The target was a bacterial Fe-S metabolism associated domain-containing protein.

Target sequence: MRKLPERLEEIIEDFNYCEGQEKLEYLLEFAESLPPLPNWLQGRQAEMDQVHECITPIFIYPEKKGDGFFFHFDIPQESPTVRGFGAVLQQAFDGATLAQLQAVPNEFYLKMGLQSVLSGQRLNGISAMLAHMKRLAADLSIQ

Starting nanobody, numbered sequentially along the chain: DVQLVESGGGLVQPGGSLRLSCAASESILEFILLAWYRQGPGEQRELVAVIRRSGRTDYADSVKGRFTISRDNAKNMVYLLMSNLRPEDTAVYYCNRSSPRPWGQGTQVTVSS

Predicted complex (target, then binder):
Amino acid sequence: MRKLPERLEEIIEDFNYCEGQEKLEYLLEFAESLPPLPNWLQGRQAEMDQVHECITPIFIYPEKKGDGFFFHFDIPQESPTVRGFGAVLQQAFDGATLAQLQAVPNEFYLKMGLQSVLSGQRLNGISAMLAHMKRLAADLSIQ
Amino acid sequence: DVQLVESGGGLVQPGGSLRLSCAASESILEFILLAWYRQGPGEQRELVAVIRRSGRTDYADSVKGRFTISRDNAKNMVYLLMSNLRPEDTAVYYCNRSSPRPWGQGTQVTVSS
Repeated sequence: MRKLPERLEEIIEDFNYCEGQEKLEYLLEFAESLPPLPNWLQGRQAEMDQVHECITPIFIYPEKKGDGFFFHFDIPQESPTVRGFGAVLQQAFDGATLAQLQAVPNEFYLKMGLQSVLSGQRLNGISAMLAHMKRLAADLSIQ
Repeated sequence: DVQLVESGGGLVQPGGSLRLSCAASESILEFILLAWYRQGPGEQRELVAVIRRSGRTDYADSVKGRFTISRDNAKNMVYLLMSNLRPEDTAVYYCNRSSPRPWGQGTQVTVSS
């Protein structure tokens, strides 16, 4: 039960091979992979969960397919670092069960060494995004 | 999207050598990390070798001294030279920019005892 999702372990390992500013550049590569909202969700921001802990307007929408969860993110193009976080989280937890989501601490970025290159404000943003994902998944599981 | 296509696998005897190739559909010059991974039967995929944009390399302990990763930015190629192969090296080998992207089909390496 303490096993991280396989994709998250791969991402953590990749970041640990990055040194200093390479971590931020690699995060930008992730940002390029964040898909736009699906057509059926575009224009429906009011139905998405906003991460109010962040000044950046971050919106998250969960889907459940079987026991697996999938997340959609709406994050401004001018916030590439936050978009990188969104891409990492989306990939790491693609199809994850509620138990797998809840097993990952909100401070998982410590395993990636991101504290050495990001401000405390940015790190709090990552933690808040994951916390929102966990809450959304838990709420959807009750229904 | 960048495609990475692995080739060069095959059947080899213990102690033998193989050179794996990875062809990229686009320039690899700006990729921060390029890496080879492998997945043996019933095992999790593991990182084998990494080469950074700077040229600096690192290897899994199990292959240090036997494997060499290199990149040819002009040809958009990544290579894995494998020497002194062991049965434990039997796996499907994957080339990747180490994220973000889906895995390719890989190339099978079989070291028969």

All structures and binding outcomes here were predicted by computer rather than measured.

## Step 1: I32V and R52K

With I32V and R52K included, the binder was predicted to outbind the starting design, and it became the reference. In CDR1, Val32 kept the backbone hydrogen bond to target Glu29 and traded packing against Glu22 for Tyr26. In CDR2, Lys52 still bonded to the backbone of target Tyr17 and added a salt bridge to Glu22. Either swap could have supplied the gain.

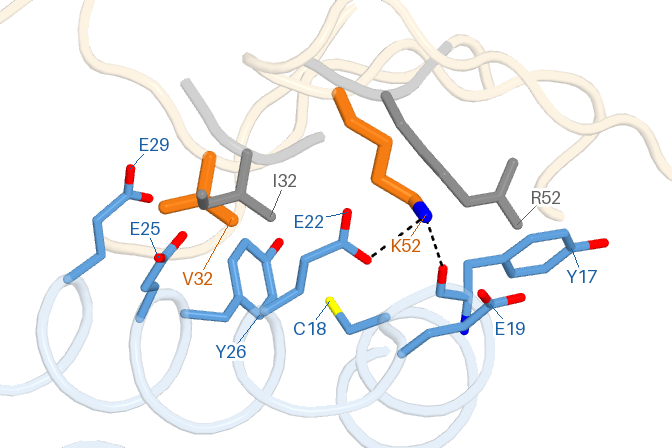
I32V and R52K, with old side chains in gray, new ones in orange, and target residues, including Tyr17, Glu22 and Glu29, in blue. Each close-up shows one of several predicted models, with close polar atoms joined by dashes; the text goes by what most predictions agree on, which may be fewer bonds.

## Step 2: K52W and R101Y

The thing to know about K52W with R101Y was that it weakened the predicted interaction, so the reference stayed. Trp52 lay against target Tyr17, Cys18 and Glu22, but that packing apparently could not replace lysine's hydrogen bond and salt bridge. Binder Arg53 also lost its bridge to target Glu25. In CDR3, Tyr101 only grazed the target, where arginine had made no lasting contact.

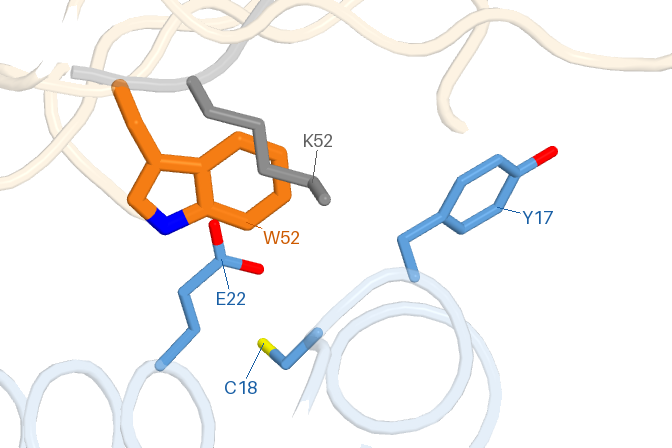
K52W beside target Tyr17, Cys18 and Glu22.

## Step 3: L33Y and S98L

The model said L33Y with S98L greatly weakened the interface, and it could not place the binder reliably. In the reference, CDR1 Leu33 lightly touched target Asp14, Tyr17, Cys18 and Tyr26, while CDR3 Ser98 made a backbone hydrogen bond to that same Tyr26. The replacements may have fitted this shared patch poorly.

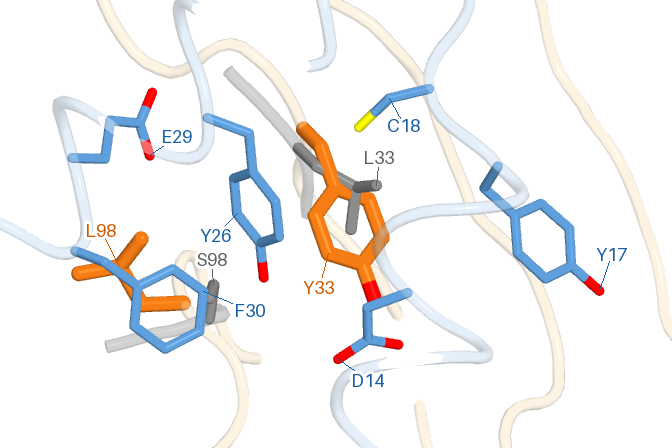
L33Y and S98L near target Asp14, Tyr17 and Tyr26.

## Step 4: V32P and Y59F

V32P with Y59F was expected to weaken binding and was dropped. Proline has no backbone amide hydrogen, which probably explained why binder position 32 lost its hydrogen bond to target Glu29. Its packing against target Tyr26 went too. CDR2 position 59 only brushed target Tyr17 with either ring.

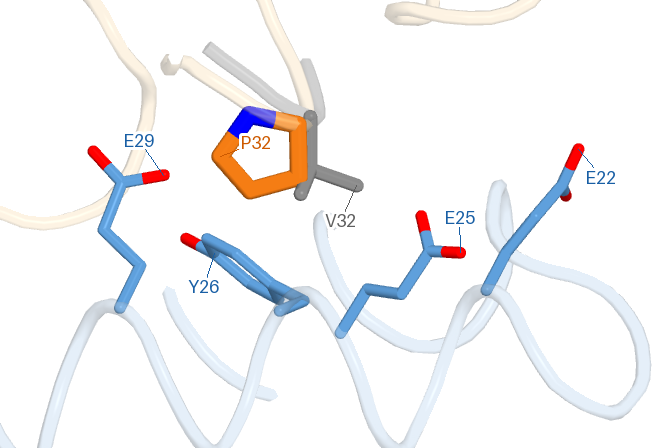
V32P with target Glu25, Tyr26 and Glu29.

## Step 5: S98D and S99E

Predicted binding after S98D and S99E was far weaker, with no dependable bound structure. The CDR3 serines had sat by target Tyr26, Glu29 and Phe30. Adding carboxylates beside an already acidic surface plausibly caused repulsion.

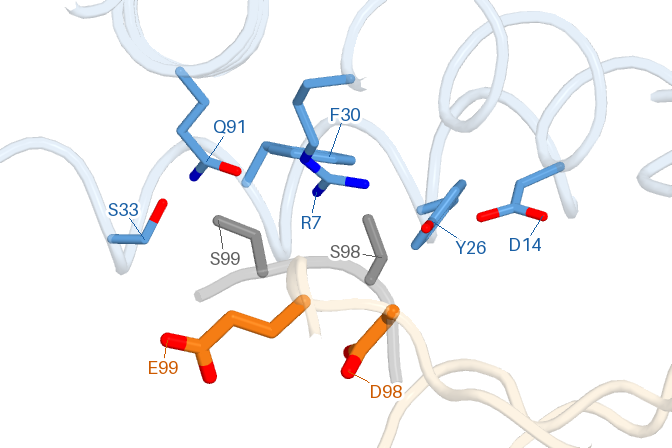
S98D and S99E near target Arg7, Asp14 and Tyr26.

## Step 6: R53W and R97L

The variant carrying R53W and R97L bound far worse in the model, which left its position uncertain. Binder Arg53 had formed a salt bridge with target Glu25, and binder Arg97 had lain near target Glu29. Hydrophobic replacements removed positive charges that likely suited this acidic helix.

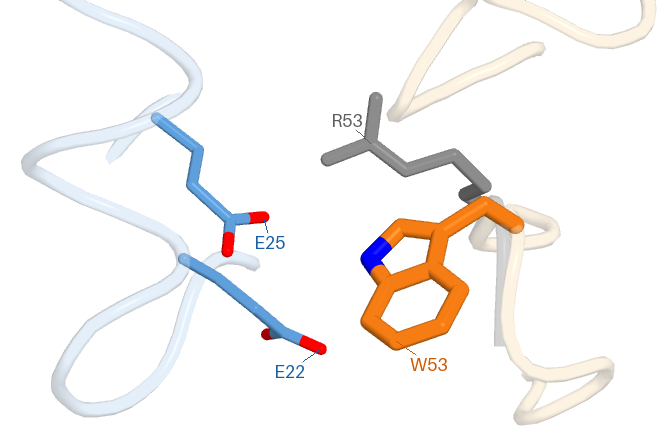
R53W overlaid on the earlier pose, beside target Glu22 and Glu25.

## Step 7: D58F and R101N

With D58F and R101N in place, the binder was predicted to outperform the reference, and both swaps were carried forward. CDR2 Phe58 rested against target Tyr17 as aspartate had, perhaps offering a better partner for the ring while shedding a negative charge. Position 101 had no steady partner before or after. Elsewhere, binder Leu33 and Tyr37 gained packing against target Asp14 and Glu10, respectively.

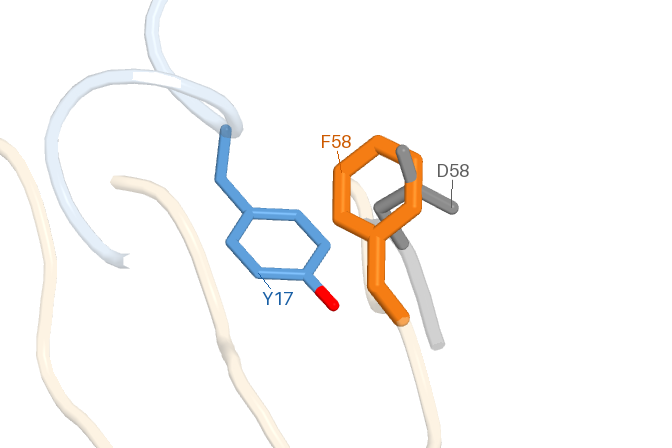
D58F beside target Tyr17.

## Step 8: F31L and K52E

The main point about F31L with K52E was that it sharply weakened the computed interaction, leaving no trustworthy pose. Binder Lys52 had paired with target Glu22, so reversing its charge probably turned attraction into repulsion. CDR1 Phe31 had only skimmed target Glu29, although its swap could also have contributed.

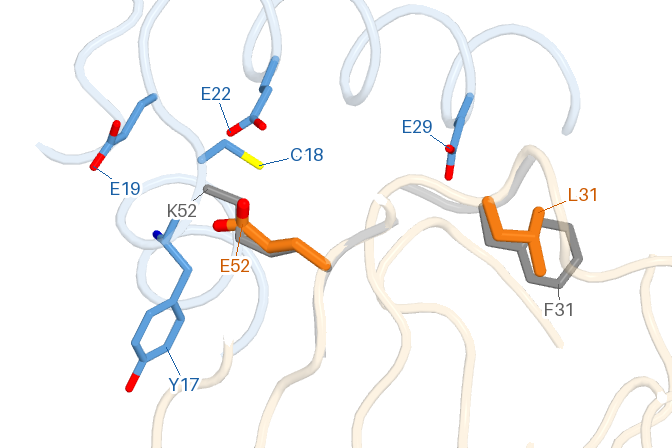
F31L and K52E near target Tyr17, Glu22 and Glu29.

## Step 9: L33F and S99N

According to the model, L33F with S99N left the interface much weaker and its geometry unresolved. Binder Leu33 had nestled against target Asp14 and Tyr26, where a rigid ring may have been awkward. Binder Ser99 had made only faint contact with target Arg7, Ser33 and Gln91, giving little clue to asparagine's effect.

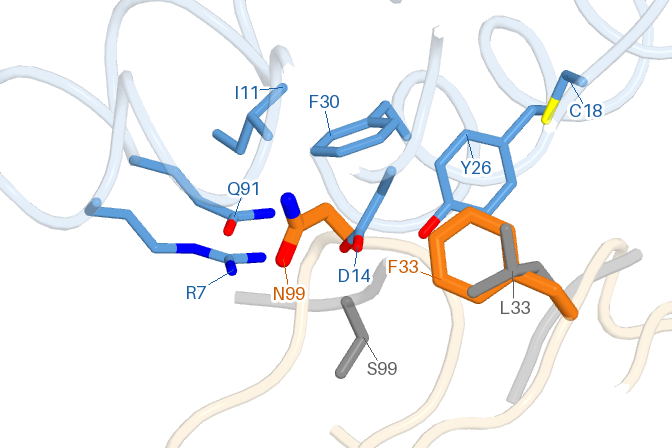
L33F and S99N overlaid on the earlier pose, with target Asp14, Tyr26 and Gln91.

## Step 10: F58L and S98G

F58L with S98G was expected to reduce binding, and the reference stood. Binder Leu58 still met target Tyr17, though without an aromatic ring. Binder Gly98 gave up serine's packing against target Tyr26 and Phe30 and its hydrogen bonds to Glu29 and Gln91. New contacts from neighbouring Ser99 and Pro100 in CDR3 apparently did not compensate.

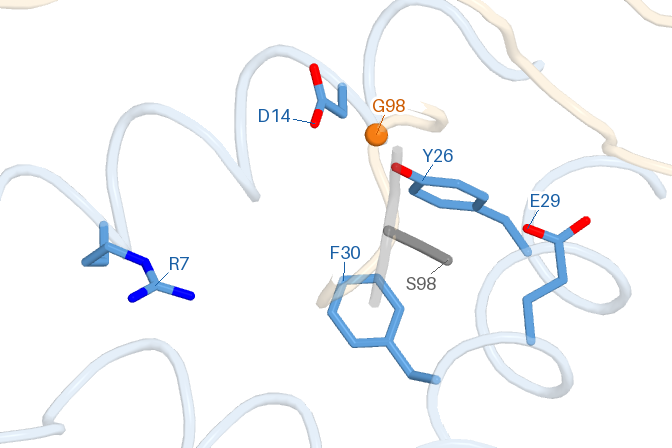
S98G among target Tyr26, Glu29 and Phe30.

## Step 11: K52Y, R53N and S98L

Computed binding after K52Y, R53N and S98L was much weaker, and no convincing complex emerged. The CDR2 swaps removed the charges that had paired with target Glu22 and Glu25, while binder Leu98 lacked serine's hydroxyl for bonding to target Glu29. Their separate costs were unknown.

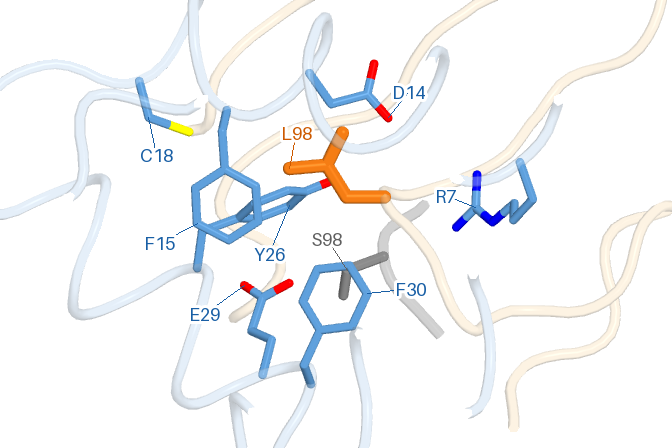
S98L overlaid on the earlier pose, near target Asp14, Tyr26 and Glu29.

## Step 12: L33K and N96Y

The L33K and N96Y variant was predicted to bind far worse and could not be positioned with confidence. Lysine put a charge where binder Leu33 had packed against target Asp14 and Tyr26, and burying it may have been costly even beside an acid. CDR3 Asn96 had scarcely reached target Arg7, so tyrosine's role was unclear.

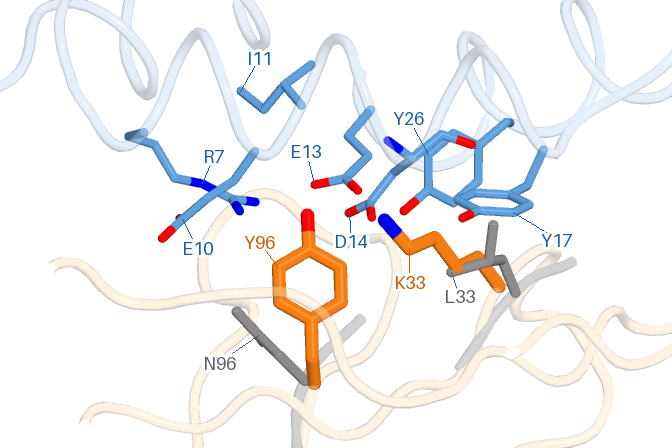
L33K and N96Y overlaid on the earlier pose, with target Arg7, Asp14 and Tyr26.

## Step 13: S98G and S99G

With S98G and S99G together, the binder was predicted to beat the reference and replaced it. Gly98 again made only light contact, but Gly99 formed backbone hydrogen bonds to target Arg7, Tyr26 and Gln91. Binder Arg97 and Pro100 also gained contacts with target Tyr26. Since S98G had also appeared in the losing pair of step 10, the benefit may have depended on added flexibility at position 99.

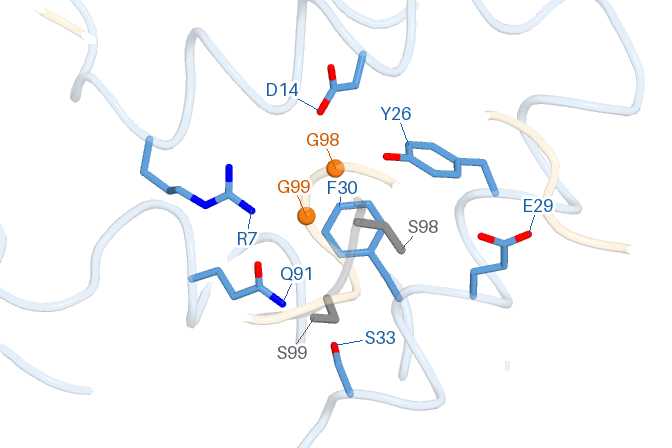
S98G and S99G near target Arg7, Tyr26 and Gln91.

## Step 14: L33F, R53M and R97Y

What mattered about L33F, R53M and R97Y was that together they greatly weakened the modelled interaction. Binder Phe33 touched more of the target than leucine had, adding Asp14 and Cys18 to Tyr26. However, Met53 lost the salt bridge to target Glu25, and Tyr97 lost those to target Glu29 and Glu32. The missing charge pairs were a likely cause.

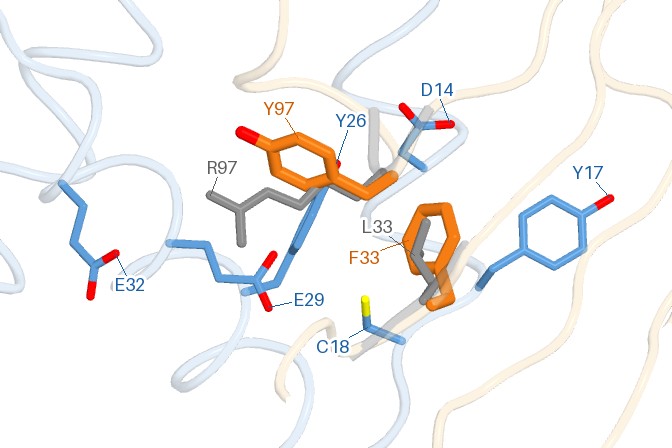
L33F and R97Y with target Asp14, Tyr26, Glu29 and Glu32.

## Step 15: G98K, G99P and P100I

The model said G98K, G99P and P100I strengthened the interface, making this variant the reference. Where glycine had made little contact, binder Lys98 formed salt bridges with target Glu10 and Asp14 and lay against Tyr26. Pro99 kept only the backbone bond to target Arg7 but took over Pro100's former packing against target Tyr26, Glu29 and Phe30. Ile100 met target Gln91 instead. The new charge pairing plausibly helped offset the loss of binder Tyr37's hydrogen bond to target Asp14.

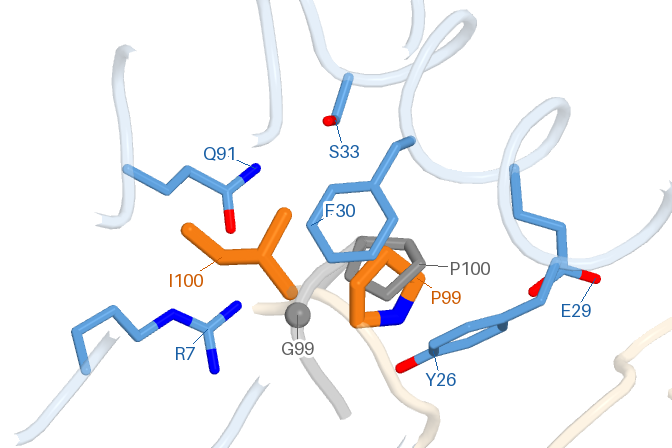
G99P and P100I beside target Tyr26, Phe30 and Gln91.

## Step 16: V50P and R53I

V50P with R53I was expected to weaken binding severely and was not kept. CDR2 Pro50 retained valine's contact with target Tyr17, though it may have strained the backbone. Binder Ile53 lost the salt bridge to target Glu25 and found no other stable partner.

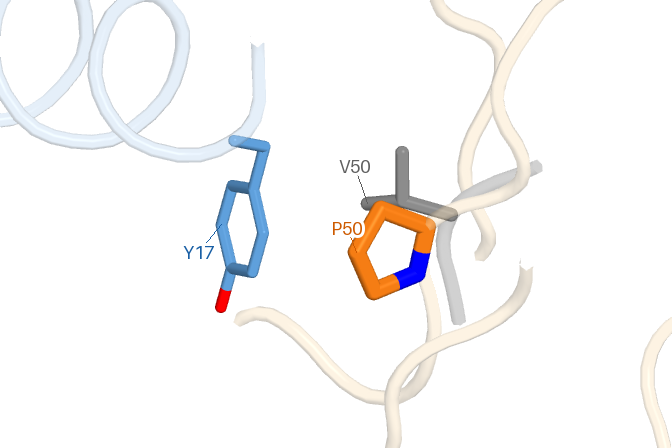
V50P beside target Tyr17.

## What the predictions favored

The best design came from step 15 and was predicted to bind far better than the start, with a confidently modelled interface. It carried I32V, R52K, D58F, S98K, S99P, P100I and R101N.

Final sequence: DVQLVESGGGLVQPGGSLRLSCAASESILEFVLLAWYRQGPGEQRELVAVIKRSGRTFYADSVKGRFTISRDNAKNMVYLLMSNLRPEDTAVYYCNRKPINPWGQGTQVTVSS

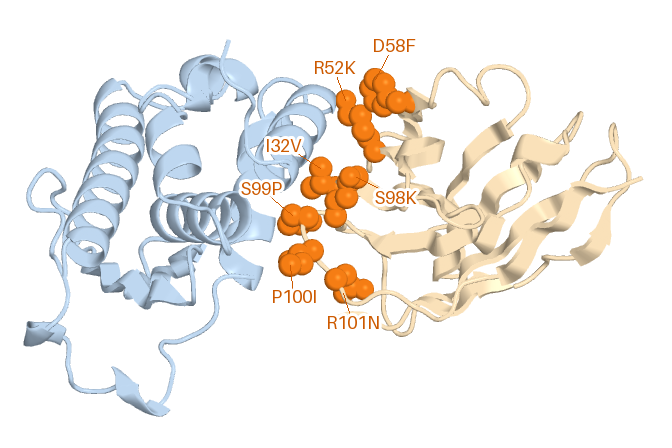
The final complex, with the target pale blue, the binder pale orange and side chains that differ from the start as orange spheres.

Because swaps always came in groups, preferences at single positions remained inferences. Above all, the predictions favored positive side chains facing the target's acids: binder Lys52 with target Glu19 and Glu22, Arg53 with Glu25, Arg56 with Glu19, Arg97 with Glu29, and Lys98 with Glu10 and Asp14.

They also favored nonpolar packing around the target's tyrosines. Binder Leu33, Leu47, Val50 and Phe58 surrounded target Tyr17, while binder Val32, Leu33 and Pro99 covered target Tyr26, with Val32 keeping its backbone bond to target Glu29.

In the binder, the predictions argued against removing the positive charge at 52, 53 or 97, placing acids at 98 and 99 or leucine at 98, replacing Leu33 with an aromatic residue or lysine, and putting proline at 32 or 50.